# Reshaping a minibinder against a Ruminococcus transcriptional repressor

We start with an 86-residue helical minibinder that lays its first helix across a transcriptional repressor from Ruminococcus. Every structure and binding effect we discuss is predicted, and none comes from a measurement.

The target: MIINTNRIFRRIIMRYSKQRELVLKTVLENKIHPNAEFVYNTLKEEYPDLSLGTVYRNLNSLVKNDMLRKISIPNGSDCFDGTLAEHQHLVCTQCGKVIDICIPELEKVSNNVLIKTGFTINSSSLAFEGICKECNK

The starting binder: MDARALFFAREIARAFRPYLTPRFREELLRAVVRYLSGGPRESERILERFLRRVRRSYPNGEELAAELRSAFEQARKVYEAFRRRR

Predicted complex (target, then binder):
């Protein structure tokens, strides 16, 4: 078993910034799947020099580093999710509502990929688009 | 949730991915966040409780627990230094 703790923590130090911490904290504290505009408006009151562009760049960096997930919204602004547990999203194409769901069977899919190909899945992005029960009435 | 602690937890969980089930990786994430966010007594209790579960659940549990303890303790050192600089 080989774990290089020095490499782990050097990566953390290299990637961390105060602006990125603030952006991440805002998403984690607002479990409404906020978009970049929501994050910007929330932070601008205390940090007026923080631009929307900077917020968006930090959100994308956090997604790239697996700290957040991006949820694509049809005909709308992308939303961000910071939930720690593996889960999936249901996106209503009529009202834009995003519902969190956990589908444990998807773990079997990841294991099957490893068995069949030797490929280790480190991350995935899966959202279901459809019509919520309120809109299906 | 402590956003700074989440950075540490994600990187640690990534490093241990080959050695832990998905369930234990999730437990590891939660344990690291609570460990870094808590006071010294609570943090040690969290660590020992988690390591006890690892020891019982894996054939190589003693070796794995030792590596995990090292990672938690190094995380605290870096986290504390990081907090004082920011």
């Amino acid at each position: 078993m080989i774990i290089n703790t020095n490499r782990i923590f050097r990566r953390i130090i290299m990637r961390y910034s105060k602006q990125r911490e603030l952006v991440l904290k805002t998403v984690l504290e607002n479990k409404i799947h906020p978009n970049a505009e929501f994050v910007y408006n929330t932070l601008k009151e205390e940090y007026p020099d923080l631009s929307l562009g900077t917020v968006y760049r930090n959100l994308n960096s956090l997604v790239k580093n697996d700290m957040l997930r991006k949820i694509s919204i049809p005909n709308g602004s992308d939303c961000f999710d910071g939930t720690l547990a593996e889960h999936q999203h249901l996106v209503c194409t009529q009202c834009g509502k995003v519902i969190d769901i956990c589908i444990p069977e998807l773990e079997k899919v990841s294991n099957n990929v490893l068995i069949k190909t030797g490929f280790t899945i480190n991350s995935s992005s899966l959202a279901f688009e459809g019509i919520c029960k309120e809109c299906n009435k | 949730m402590d956003a700074r602690a989440l950075f540490f937890a994600r990187e640690i969980a990534r490093a241990f991915r080959p050695y832990l089930t998905p369930r234990f990786r999730e437990e590891l994430l939660r344990a690291v966040v609570r460990y870094l966010s808590g006071g010294p007594r609570e943090s040690e209790r969290i660590l020992e409780r988690f390591l006890r579960r690892v020891r019982r659940s894996y054939p190589n549990g003693e070796e794995l627990a030792a590596e995990l303890r090292s990672a938690f303790e190094q995380a605290r050192k870096v986290y504390e230094a990081f907090r004082r600089r920011r």

On binder helix 1, L6 and F7 meet a hydrophobic patch around target L24 and M67, while R4 and E11 form salt bridges with target E21 and R15. Helix 4 runs alongside, touching target M1, F9, I13 and Y16. We compare each mutant with the parent sequence, meaning the best design so far.

## 1. Positions 6 and 67

Changing L to Y at position 6 and E to K at position 67 appears beneficial to predicted binding. The tyrosine keeps leucine's contacts with target L24, L28, M67 and L84, and its broader ring may cover that patch more fully. On helix 4, lysine touches target M1 just as glutamate does. We cannot divide the credit, and we carry both forward.

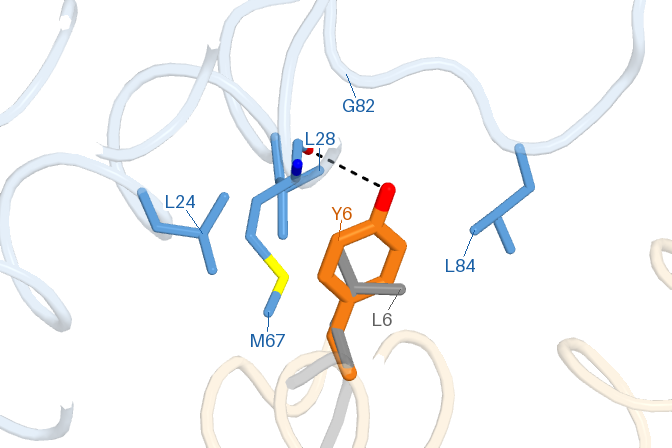
L to Y at position 6 among target L24, L28, M67 and L84, with the old side chain gray, the new one orange and target residues blue. Each close-up shows one of several predicted models, with close polar atoms joined by dashes; the text follows the consensus of the predictions, so the two can differ.

## 2. Positions 74 and 82

The mutant with Q to R at position 74 and F to M at position 82 shows better predicted binding. Both sit on helix 4. Arginine stays against target F9 and adds a hydrogen bond to target N6, a plausible source of the gain. Methionine keeps phenylalanine's contact with target Y16 but gives up target I13. Both join the parent sequence.

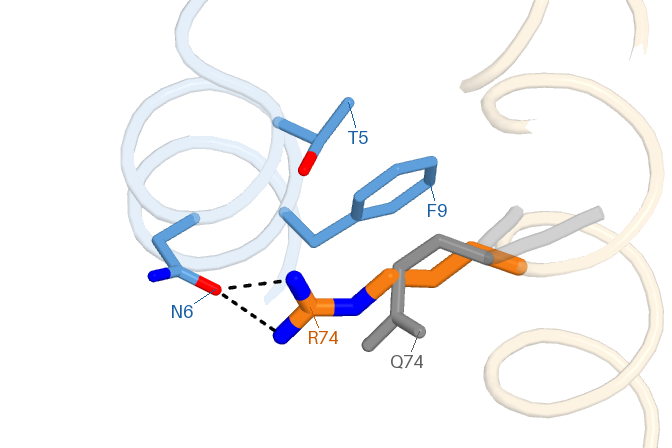
Q to R at position 74, beside target T5, N6 and F9.

## 3. Positions 10, 15 and 63

Combining R to M at position 10, A to V at position 15 and E to Y at position 63 is worth a look, because it impairs modelled binding. Methionine still touches target M67 but loses arginine's salt bridge and hydrogen bond to target D66. Valine stays on target I8, and tyrosine adds hydrogen bonds to the target backbone at M1 and I3. Those new bonds do not rescue the set, so we drop it.

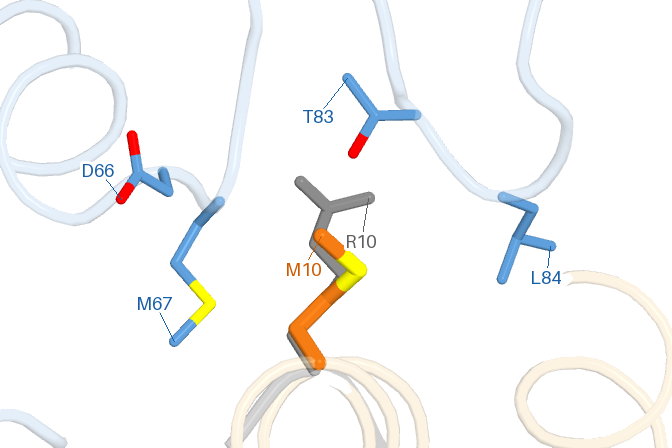
R to M at position 10, near target D66 and M67.

## 4. Positions 16, 23 and 26

With F to V at position 16, R to L at position 23 and E to D at position 26, predicted affinity is lower than for the parent sequence. On helix 2, leucine makes fuller contact with target E107, and aspartate gains hydrogen bonds to the target backbone at A85 and E86. Valine, however, offers target I3 less surface than phenylalanine, and binder R10 loses its salt bridge. Either loss could outweigh the gains.

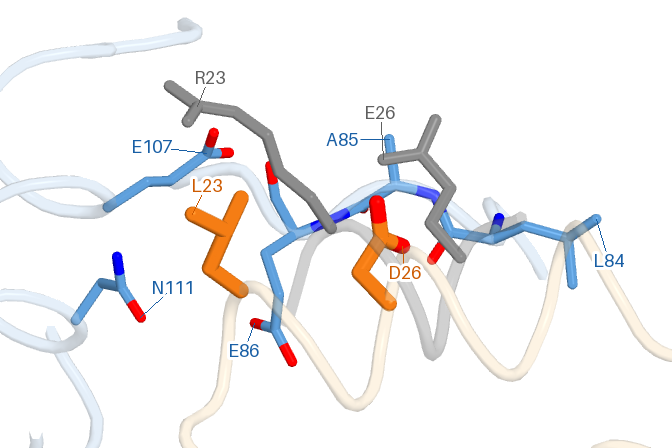
E to D at position 26 and R to L at position 23, with target A85, E86 and E107.

## 5. Positions 11 and 26

For E to Q at position 11 with E to M at position 26, the computed call is worse. Glutamine preserves the packing against target I12 and M67 but, being neutral, forfeits the salt bridge that glutamate makes here with target R11. Methionine extends from target A85 to L84. The missing charge is a likely cost, although this pair does not isolate it.

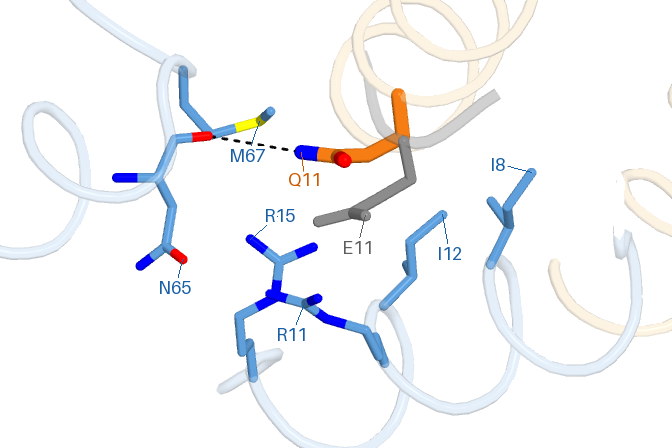
E to Q at position 11, among target R11, I12, R15 and M67.

## 6. Positions 14 and 71

Changing R to K at position 14 and A to V at position 71 appears to help predicted binding. Arginine sits near the like charge of target R11 and bonds to the backbone of target N65. Lysine instead pairs with target D66, though it is close to target R15, and binder R10 gives up its own bridge to that aspartate. Valine rests against target F9, which alanine only grazes. We keep both.

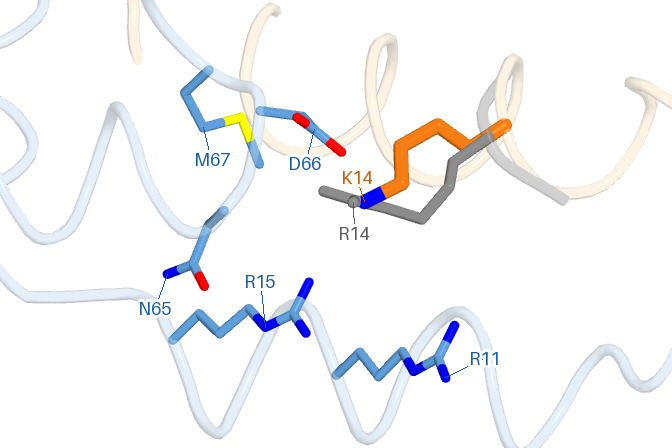
R to K at position 14, with target R11, R15, N65 and D66.

## 7. Positions 3, 4 and 26

The mutant with A to Y at position 3, R to K at position 4 and E to K at position 26 shows far poorer predicted binding. Tyrosine reaches target L28 and E29 but loses alanine's contact with target L24, perhaps because it is too bulky. Binder K4 keeps the hydrogen bond to target Y16 but lacks arginine's salt bridge to target E21. Binder K14 also loses its bridge, while position 26 remains peripheral.

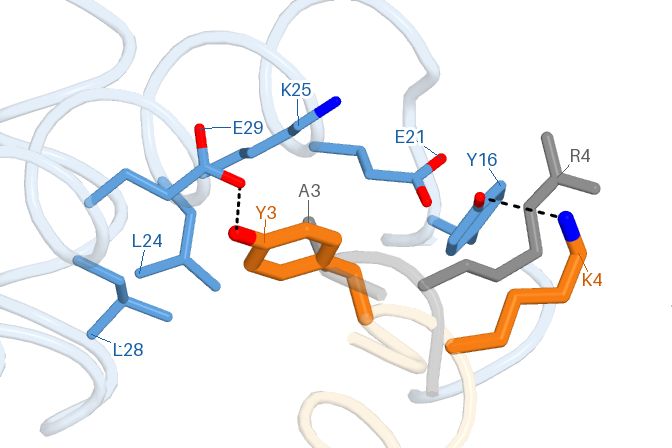
A to Y at position 3 and R to K at position 4, with target Y16, E21, L24 and E29.

## 8. Positions 3, 4 and 19

The set of A to Y at position 3, R to I at position 4 and Y to W at position 19 deserves a look, because it severely impairs predicted binding. This mutant cannot be placed reliably, so we can only reason from the parent. Isoleucine cannot reproduce arginine's polar bonds to target Y16 and E21, and the larger rings may crowd target L24 and K25 at one site and M1 and I3 at the other.

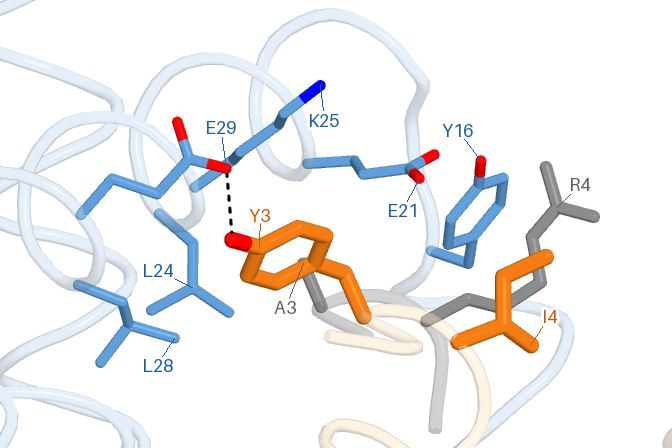
A to Y at position 3 and R to I at position 4, with target Y16, E21, L24 and K25.

## 9. Positions 7 and 29

With F to K at position 7 and L to M at position 29, expected affinity falls far below that of the parent sequence. Again, the binding geometry is too uncertain to read. In the parent, phenylalanine nestles among target Y16, R20, L24, L62 and M67, and leucine touches target L84. Burying a charge in phenylalanine's largely hydrophobic site is probably costly.

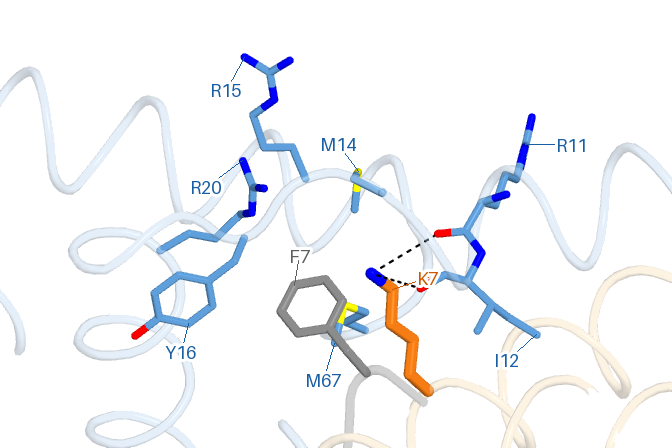
F to K at position 7, with target I12, Y16, R20 and M67.

## 10. Positions 1 and 19

For M to F at position 1 with Y to L at position 19, the prediction comes out worse. Both lie in binder loops. Phenylalanine keeps methionine's contact with target L28 and adds target E29. Leucine still meets target M1 and I3 but lacks tyrosine's hydrogen bond to the backbone of target I2. These modest differences leave the cause unclear.

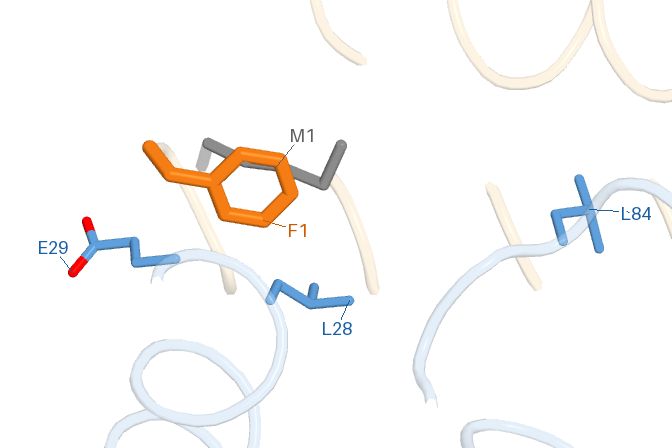
M to F at position 1, near target L28, E29 and L84.

## 11. Positions 10, 22 and 33

Changing R to V at position 10, P to A at position 22 and V to I at position 33 appears beneficial to modelled binding. Valine retains target M67 while giving up a hydrogen bond to the backbone of target D66, and binder Y6 gains hydrogen bonds to target T83. Positions 22 and 33 hardly engage the target, so any effect there may come through helix 2 itself. All three go forward.

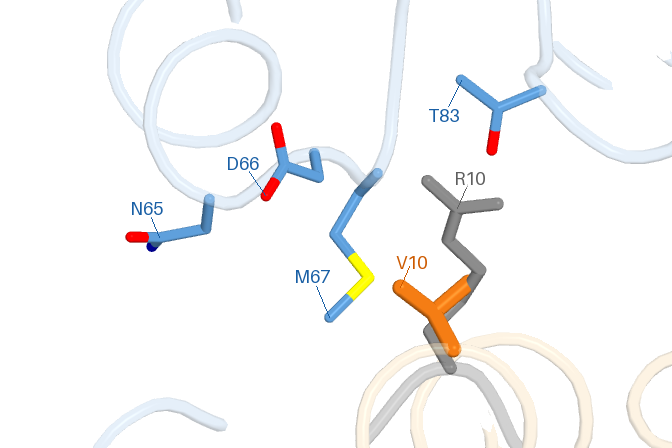
R to V at position 10, with target D66, M67 and T83.

## 12. Positions 10, 23 and 33

The mutant with V to G at position 10, R to D at position 23 and I to W at position 33 shows poorer predicted binding. Glycine loses most of valine's contact with target M67 and may loosen helix 1, and binder K14 loses its bridge to target D66. Tryptophan's fuller contact with target L84 does not compensate. Position 23 has no lasting target contact either way.

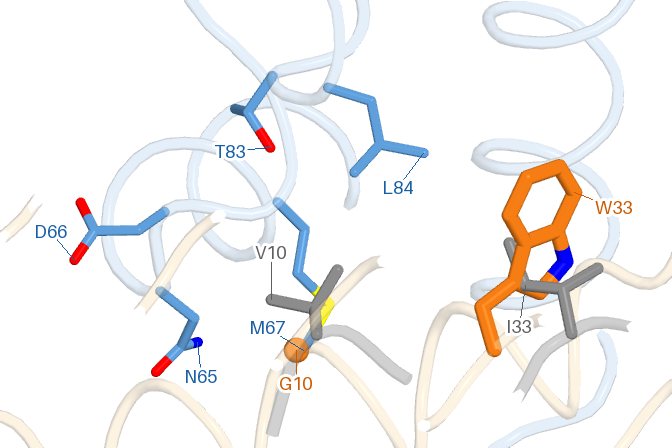
V to G at position 10 and I to W at position 33, with target N65, M67 and L84.

## 13. Positions 12 and 33

Pairing I to M at position 12 with I to Y at position 33 is worth a look, because it weakens computed binding. Binder I12 leans on target F9, whereas methionine finds no steady partner, and tyrosine loses a faint contact with target L84. The bridge from binder E11 to target R15 also disappears. A compact, branched side chain may suit position 12 better.

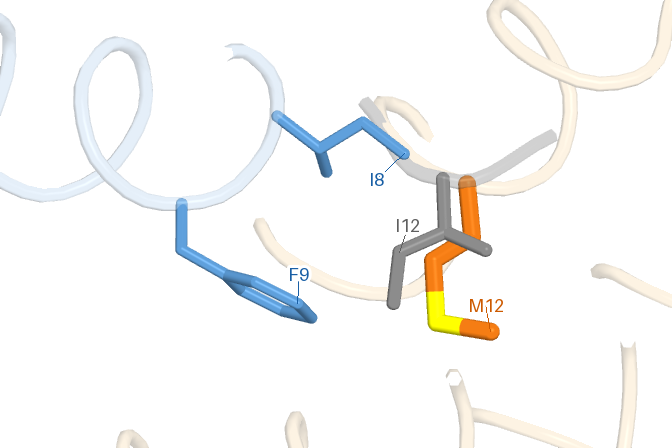
I to M at position 12, beside target I8 and F9.

## 14. Positions 7 and 17

With F to K at position 7 and R to Q at position 17, predicted affinity is lower than the parent's. Lysine touches target L24 and M67 but abandons phenylalanine's contacts with target I12, R15, Y16 and R20. Glutamine loses arginine's hydrogen bond to the backbone of target N122. Both mutants with lysine at position 7 fare poorly, although neither tests it alone.

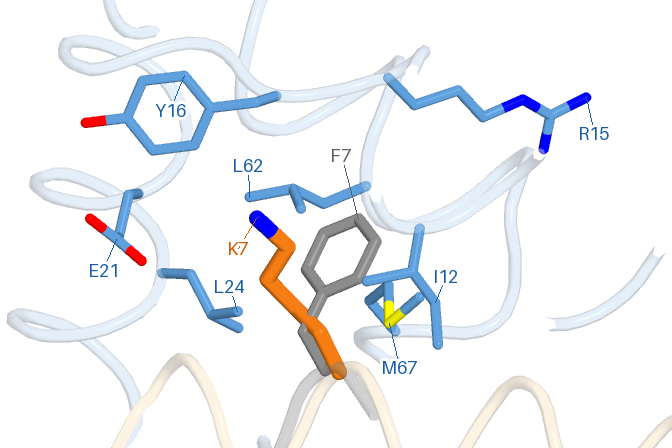
F to K at position 7, among target I12, Y16, L24 and M67.

## 15. Positions 15 and 67

For A to S at position 15 with K to R at position 67, the call is no real difference in predicted binding. Serine, small like alanine, stays against target I8. Arginine keeps lysine's contacts with target M1 and I3 but drops a hydrogen bond to target T5. These conservative changes seem tolerated, and the parent sequence stands.

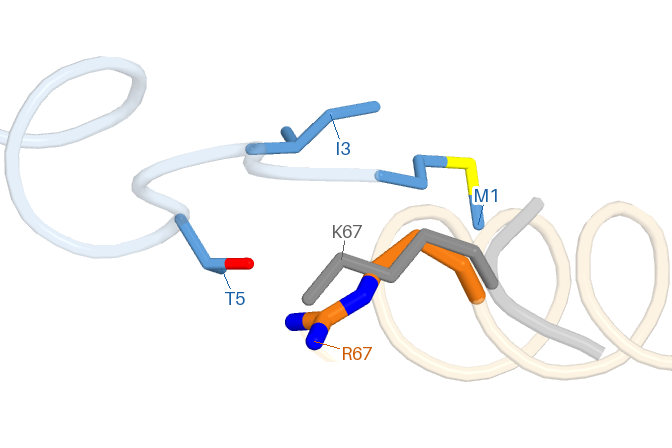
K to R at position 67, with target M1, I3 and T5.

## 16. Positions 8, 14 and 63

Changing F to I at position 8, K to D at position 14 and E to R at position 63 appears detrimental to predicted binding. Aspartate replaces the salt bridge to target D66 with two neighbouring negative charges, a likely penalty. Isoleucine keeps target I12 but loses phenylalanine's contact with target F9. Position 63 still touches target M1.

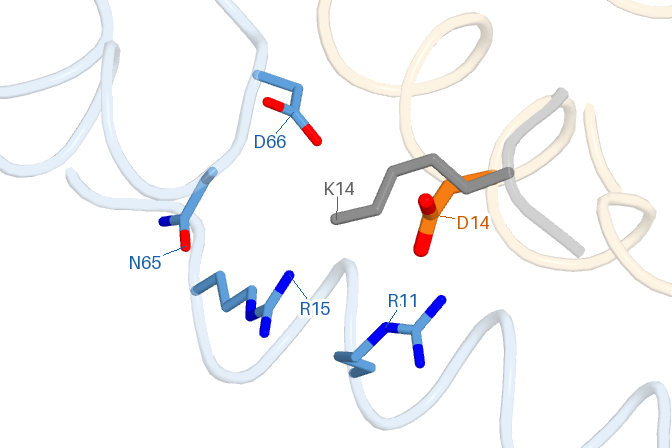
K to D at position 14, with target R15, N65 and D66.

## 17. Positions 22 and 74

The mutant with A to Q at position 22 and R to K at position 74 shows essentially unchanged predicted binding. Lysine reproduces arginine's packing against target T5 and F9 and its hydrogen bond to target N6, so either long donor seems to serve. Glutamine adds a contact with target E86 without evident benefit. We adopt neither.

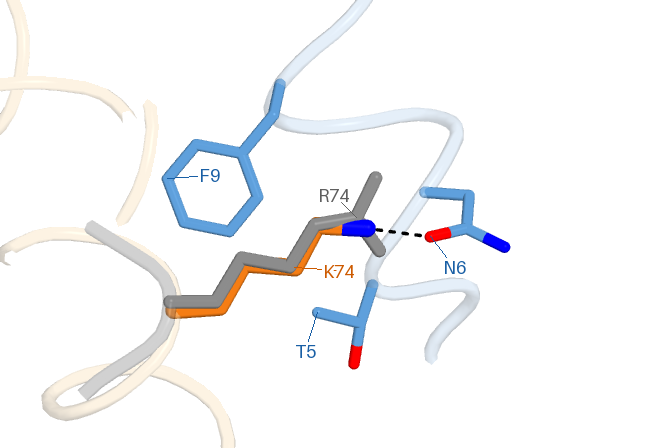
R to K at position 74, beside target T5, N6 and F9.

## 18. Positions 7 and 19

Combining F to M at position 7 with Y to H at position 19 merits a look, because it improves predicted binding. Methionine keeps target R20 and M67 and trades target I12, R15 and Y16 for E21 and L24. Flexible like lysine but uncharged, it may fit without the cost of burying a charge. Histidine stays on target M1 and I3 without the hydrogen bond to target I2, so that bond seems dispensable. We keep both.

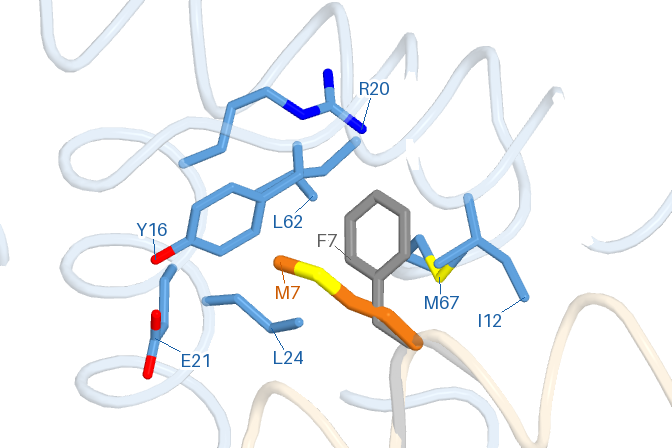
F to M at position 7, among target R20, E21, L24 and M67.

## What this target asks of a binder

Mutant 18 is our best design, with far better predicted binding than the start and a confidently modelled interface.

Its sequence: MDARAYMFAVEIAKAFRPHLTARFREELLRAVIRYLSGGPRESERILERFLRRVRRSYPNGEELAAKLRSVFERARKVYEAMRRRR

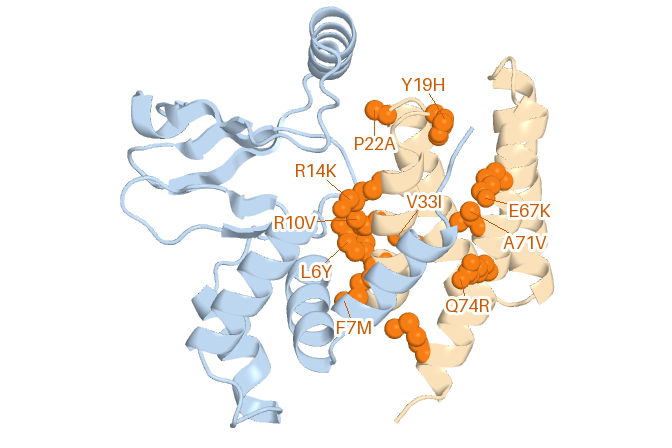
The final complex, with the target pale blue, the binder pale orange and side chains that differ from the start as orange spheres.

Because the changes come in groups, our lessons about single positions are inferences. Helix 1 carries the interface. Against the target's patch around L24 and M67, the predictions favor tyrosine at binder position 6, methionine at 7 and valine at 10. They also favor keeping binder F8 and I12 against target F9.

Around this core, they favor complementary charges: binder R4 with target E21, binder E11 with target R11 or R15, and binder K14 with target D66. On helix 4, lysine or arginine serves at positions 67 and 74, with valine at 71 and methionine at 82. In the loop, histidine at position 19 covers target M1 and I3.

The predictions disfavor bulk at position 3 combined with loss of binder R4, and they disfavor lysine at 7, glycine at 10 and an acid at 14. Extra contacts from helix 2 bring no reliable gain, so preserving the packing and charge pairs of helix 1 comes first.